# Fitting a minibinder to a helical face of a pectinesterase inhibitor domain

A protein surface that mixes oily and polar side chains poses a double problem: a partner must cover the hydrocarbon closely while leaving each polar group either a hydrogen-bonding partner or access to water. Here that surface was a largely helical face of a pectinesterase inhibitor domain-containing protein from flowering plants (Mesangiospermae), and the partner was an 84-residue minibinder.

Target sequence: MSANASLEELGVIAVELALSNATYINWYISNKLLQEKGFDPYAKACLKDCHELYSDAIPELKDVLDDFKDKDYYKANIELSAAMEASTTCEDGYKERKGEVSPLAKEDNNFFQLCAIALAFTNMLH

Starting binder: MDLEGLKAFLEAMKGDPPPEEMDPEELKEIAREYFEDLDDEEEEEEVEVAVSAVRAIGAAASDEELWRGLVSNFAEAVEAKLEQ

Structure prediction before any mutation:
Amino acid sequence: MSANASLEELGVIAVELALSNATYINWYISNKLLQEKGFDPYAKACLKDCHELYSDAIPELKDVLDDFKDKDYYKANIELSAAMEASTTCEDGYKERKGEVSPLAKEDNNFFQLCAIALAFTNMLH
Amino acid sequence: MDLEGLKAFLEAMKGDPPPEEMDPEELKEIAREYFEDLDDEEEEEEVEVAVSAVRAIGAAASDEELWRGLVSNFAEAVEAKLEQ
């Protein structure tokens, strides 16, 4: 097996990990966090924004997997970078208001790091 | 990719500090132990890829706890592929 074929295989594994993680976070927001009482209206609005961001990231990551199949690592790189922004944009919402504490800090950081791993593989391939 | 070799290598690396501070040649030497069943050309290619993967995970990790978690997650994903 060539080095590029092996790198692609590992890249696919990394993207599938990120997709699994985004899917979990999306479920966690909708089924646990949004069902909780006690969040102020601003925090609840941030949660809804984060839910939408991760909802959008899921099909983007599925598109990345399709790009790997087409050997279009340039496009995969762009789409993966876009999906990665779900975590940073989610956290930025909480940072805009002094005194707000993100309930997703660990999840957003983990998703960001998993995307960074996948992104490294696309860079090695194109 | 020899996914069995890669999984064994990832499991071995969990006990070590993140590889970013490790000599690249030393890391290759460690990796070779897990790909010994391959011929010389295949071994070198698989070792290079395995080292690249471990370095990518190490670069993503901000501390040793995150490194261990990311390596574990990646090793579990590799195991899942082996079971398919």

All structures and shifts in binding described here were predicted by computation, and none was confirmed by measurement.

At the start, binder helices 3 and 4 supplied most of the interface, lying against target residues including Leu10, Ile13, Ile117 and Phe121. Each candidate was made from the running best and compared with it.

## G69N

The short version for G69N: likely better binding. Binder Gly69, in helix 4, had made no lasting contact, whereas Asn69 hydrogen-bonded to target Asn110. Binder Leu66 meanwhile stopped packing against target Gln113. Amides both donate and accept hydrogen bonds, so the new pairing plausibly helped, though replacing a flexible glycine may also have steadied the helix. The change was carried forward.

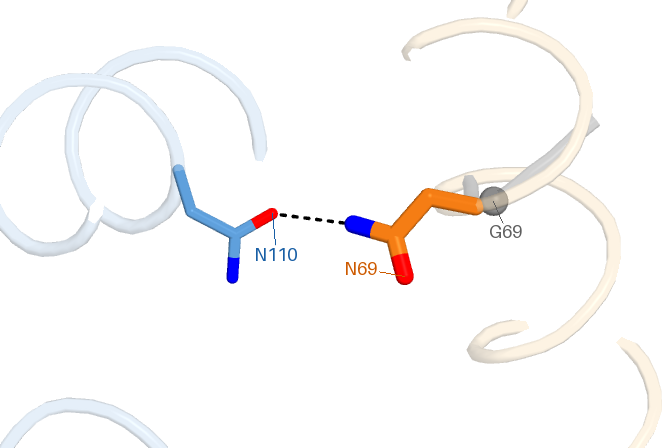
G69N beside target Asn110, with the old side chain in gray, the new one in orange and target residues in blue. Only one of the repeated predictions is pictured each time, with dashes for its possible hydrogen bonds; only those that persist from model to model count as bonds in the text.

## F74I

Predicted binding by the F74I variant trailed far behind that of the running best. From helix 4, binder Phe74 had rested against target Ile13, Ala14, Leu17 and Phe121, but isoleucine only grazed target Leu17 and Ile117. Contacts near the binder's N-terminus also shifted. The shorter, branched side chain probably could not fill the space occupied by the ring. Phe74 stayed.

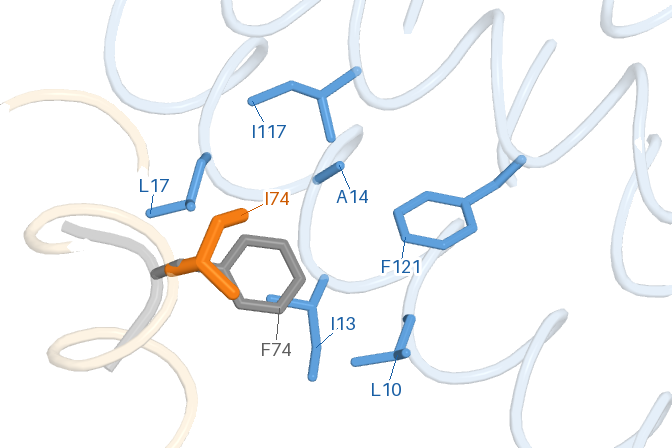
F74I among target Leu10, Ile13, Ala14, Leu17, Ile117 and Phe121.

## L3Y, E45A and K81R

Computed for L3Y, E45A and K81R together: weaker binding. Binder Tyr3 kept leucine's contact with target Glu9 and added a hydrogen bond to it. Binder Arg81 formed a salt bridge to that glutamate while retaining lysine's contacts with target Ile13 and Glu16. Binder Ala45 lost a faint contact with the target's N-terminus.

Elsewhere, hydrogen bonds from binder Met1 to target Glu9 and from binder Glu46 to target Ser6 disappeared. Such losses may have outweighed the gains, but no single change could be blamed. All were discarded.

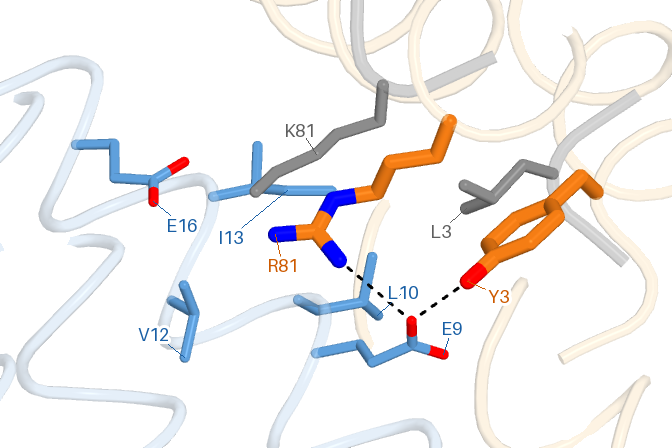
K81R and L3Y with target Glu9, Ile13 and Glu16.

## S52K, I57V and K81R

In short, S52K, I57V and K81R likely left binding about the same. Each replacement kept its predecessor's partners: binder Lys52 met target Met124, binder Val57 met target Ile117, and binder Arg81 met target Ile13 and Glu16. This continuity may explain the tolerance, although binder Val49 slipped off target Leu10. None was kept.

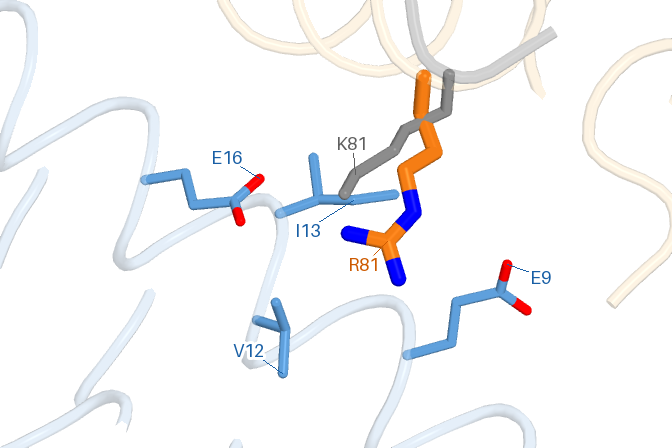
K81R with target Glu9, Val12, Ile13 and Glu16.

## E45F

Modelled binding by the E45F variant fell far below that of the running best. Binder Glu45, in helix 3, had only brushed target Met1, Ser2 and Ala3, yet the variant could not be placed reliably on the target. A bulky ring may have suited this edge poorly, but such light contacts did not explain so large a loss. Glu45 stayed.

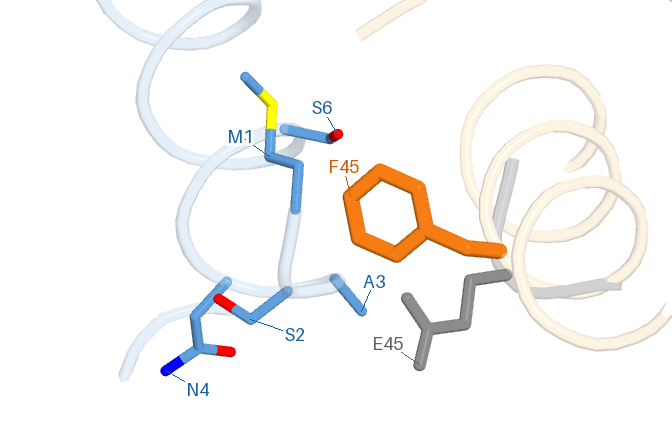
E45F laid onto the earlier design's pose, near target Met1, Ser2, Ala3, Asn4 and Ser6.

## N73Q

Computed for N73Q: tighter binding. Binder Asn73, in helix 4, had leaned on target Leu17. Glutamine, longer by a methylene group, hydrogen-bonded to target Asn110 instead, and binder Asn69 lost its bond there. The extra reach may have moved the amide from an oily neighbour to a more suitable polar one. This candidate became the running best.

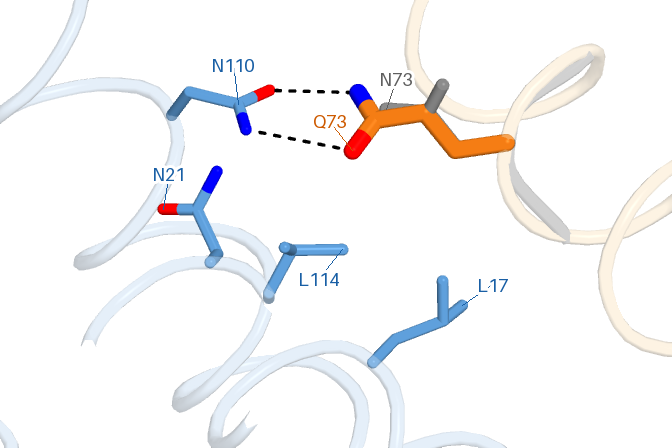
N73Q with target Leu17, Asn21, Asn110 and Leu114.

## S62D

The short version for S62D: likely no change. Neither serine nor aspartate in this binder loop engaged the target consistently, so the added charge apparently found no partner. Binder Phe74 lost contact with target Phe121 without evident cost. Ser62 stayed.

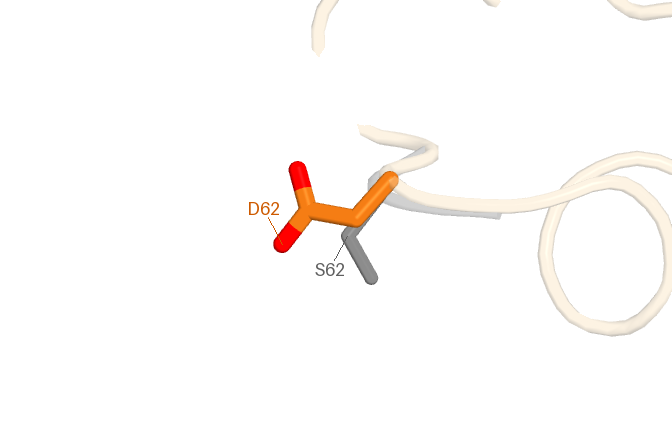
S62D, with no target residue close enough to be drawn.

## D23S

Predicted binding by the D23S variant resembled that of the running best. This binder loop position made no sustained target contact before or after, probably the reason that removing its charge mattered little. Asp23 was retained.

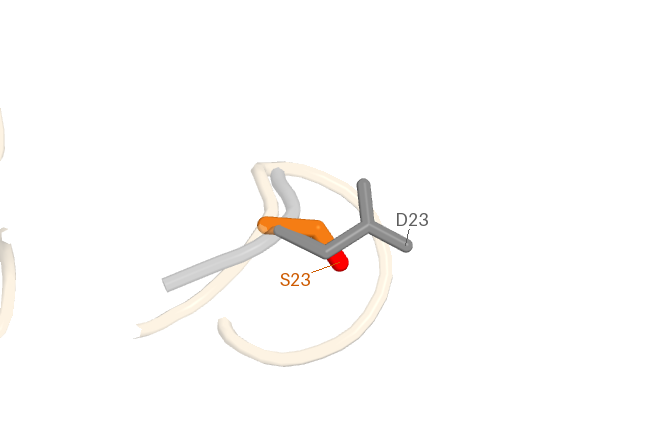
D23S, with no target residue near enough to appear.

## E46D

Computed for E46D: essentially unaltered binding. Binder Glu46, in helix 3, had hydrogen-bonded to target Ser6, which the shorter aspartate scarcely reached. Either that bond was worth little in competition with water, or new packing between binder Met1 and target Leu10 may have compensated. The change was dropped.

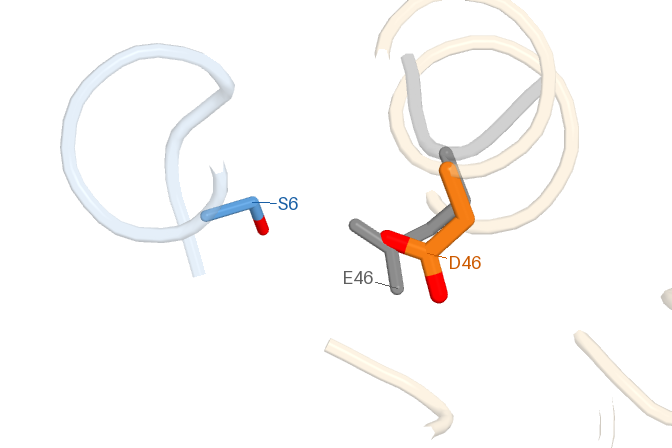
E46D beside target Ser6.

## S52F, A53Q and L66I

The verdict on S52F, A53Q and L66I: likely much worse binding. Binder Ser52 and Ala53 had sat against target Met124 and Phe121, respectively, while binder Leu66 had skimmed target Asn109 and Gln113. No trustworthy bound arrangement emerged for the variant. Enlarging adjacent helix 3 residues may have crowded the interface, but the changes were not tested separately. None was carried forward.

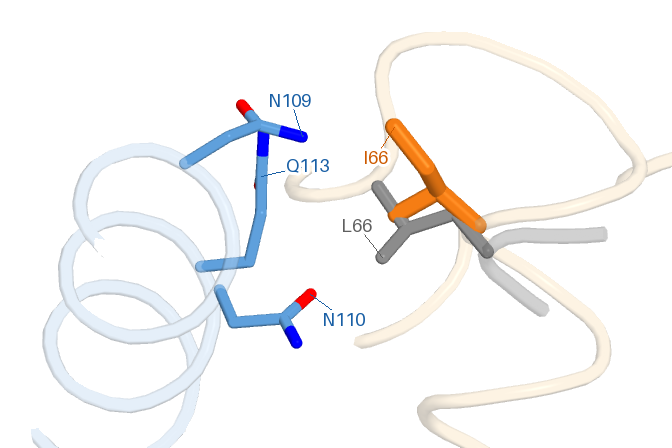
L66I with target Asn109, Asn110 and Gln113.

## D16Q, L66S and K81Q

With D16Q, L66S and K81Q, predicted binding surpassed that of the running best. Binder position 16 remained out of contact, and binder Ser66, like the leucine before it, lightly touched target Gln113. Binder Gln81 still lay against target Ile13 but gave up the salt bridge to target Glu16.

Elsewhere, binder Ser62 gained a hydrogen bond to target Gln113, and binder Met1 settled against target Leu10. A small resettling of the interface may have helped, though no change could be credited alone. All three were carried forward.

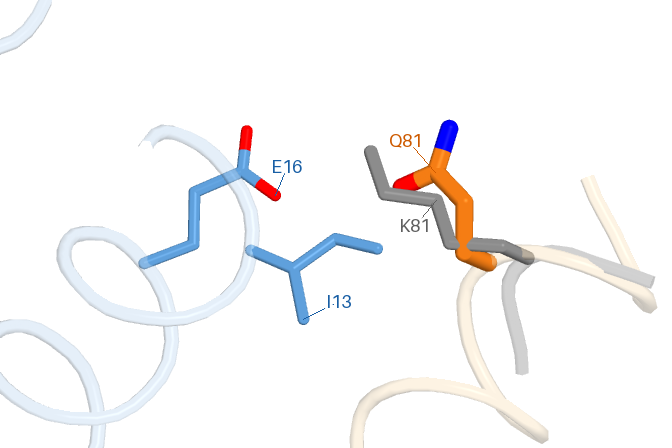
K81Q with target Ile13 and Glu16.

## A53Y

Computed for A53Y: weaker binding. In helix 3, binder Tyr53 kept alanine's contact with target Phe121, packed against target Leu10 and hydrogen-bonded to its backbone. However, binder Phe74 exchanged target Ile13 and Phe121 for Leu17, Leu114 and Ile117. The added ring apparently displaced the existing one, a reminder to inspect the neighbours of any enlarged residue. Ala53 stayed.

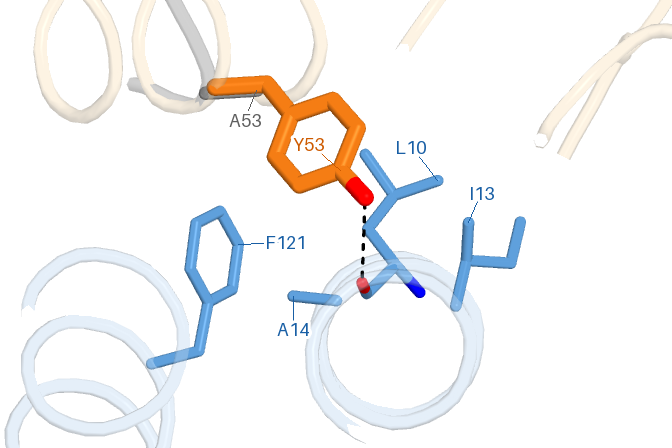
A53Y among target Leu10, Ile13, Ala14 and Phe121.

## D40E, E46D and Q81R

The short version for D40E, E46D and Q81R: likely no change. Binder position 40 stayed clear of the target, and binder Asp46 again lost the hydrogen bond to target Ser6. Binder Arg81 kept contact with target Ile13 and restored the salt bridge to target Glu16. Pairing charges costs them some hydration, so the bridge may have offered little net gain. The set was dropped.

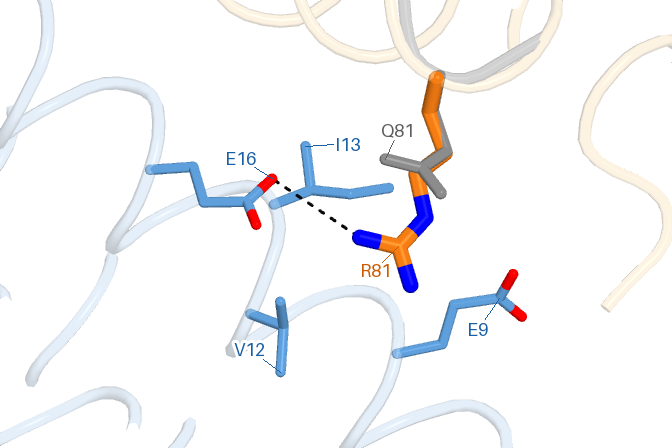
Q81R with target Glu9, Val12, Ile13 and Glu16.

## F74R

The F74R variant was predicted to bind far more weakly than the running best. Binder Phe74 had nestled against target Ile13, Ala14 and Phe121, whereas arginine yielded no dependable model of the complex. Burying a charge there was probably costly. Together with F74I, this suggested that the position needed both hydrophobicity and the ring's size or shape. Phe74 stayed.

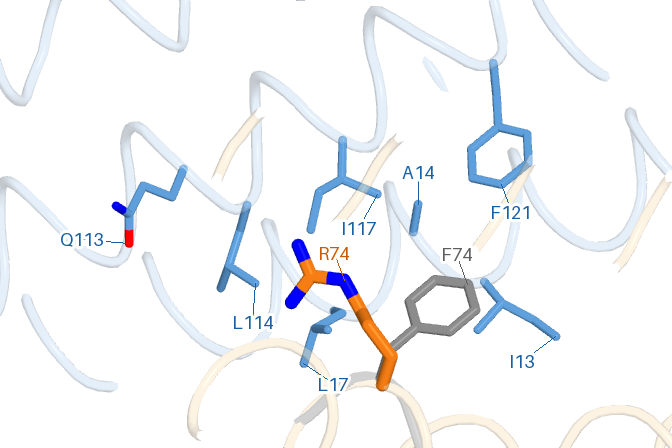
F74R laid onto the earlier design's pose, amid target Ile13, Ala14, Leu17, Leu114, Ile117 and Phe121.

## I57Y

Computed for I57Y: about the same binding. Binder Tyr57 preserved isoleucine's contact with target Ile117 and also reached target Leu17. Losses elsewhere may have cancelled that gain: binder Ser52, Ser62 and Phe74 parted from target Met124, Gln113 and Ile13, respectively. Ile57 was retained.

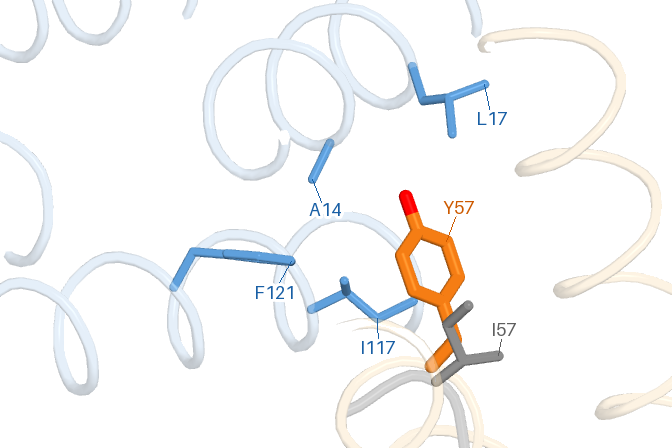
I57Y with target Ala14, Leu17, Ile117 and Phe121.

## L6I

In short, L6I likely made no difference to binding. Either isomer in binder helix 1 covered target Leu10, suggesting tolerance of different branching. New contacts from binder Phe74 to target Leu10 and from binder Val78 to target Ile13 brought no evident benefit. Leu6 stayed.

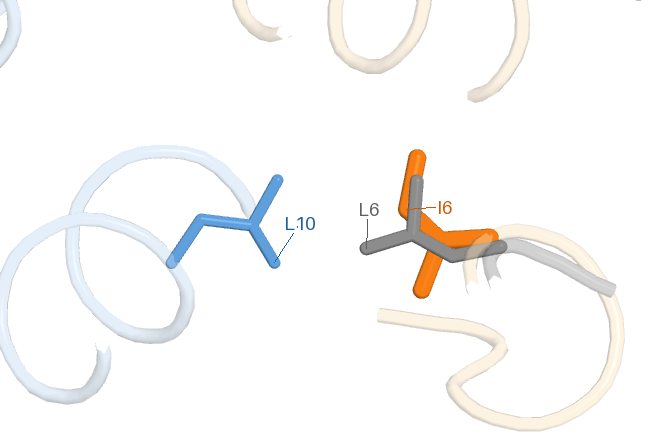
L6I beside target Leu10.

## The design with D16Q, L66S, G69N, N73Q and K81Q

The overall best design carried these five changes. It was predicted to bind far better than the start, and its interface was modelled with confidence.

Final binder: MDLEGLKAFLEAMKGQPPPEEMDPEELKEIAREYFEDLDDEEEEEEVEVAVSAVRAIGAAASDEESWRNLVSQFAEAVEAQLEQ

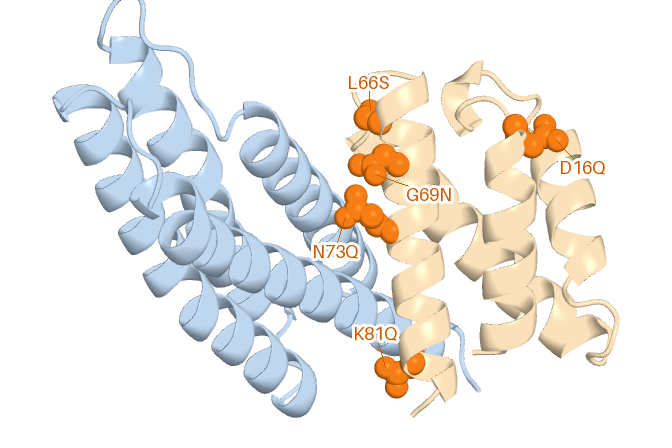
The final complex, with the target in pale blue, the binder in pale orange and side chains that differ from the start as orange spheres.

## What this target wants from a binder

The predictions favored a closely fitted hydrophobic centre: an aromatic ring at binder position 74 against target Ile13, Ala14 and Phe121, and a small side chain at binder position 53. Around these, nonpolar binder residues 6 and 49 covered target Leu10, while binder residues 57, 60 and 70 covered target Ile117. Binder positions 6 and 57 tolerated other largely hydrophobic side chains.

Toward the rim, the predictions favored neutral polar groups. Binder Asn69 and Gln73 each helped on introduction and reached target Asn110, although neither bond appeared among the final model's steady contacts. Binder Ser66 and Gln81 were favored only as part of a set, and position 81 consistently met target Ile13 without needing a charge.

The predictions argued against isoleucine or arginine at binder position 74, bulk at 53 and phenylalanine at 45. They also gave little reason to add hydrogen bonds or salt bridges at the expense of existing contacts.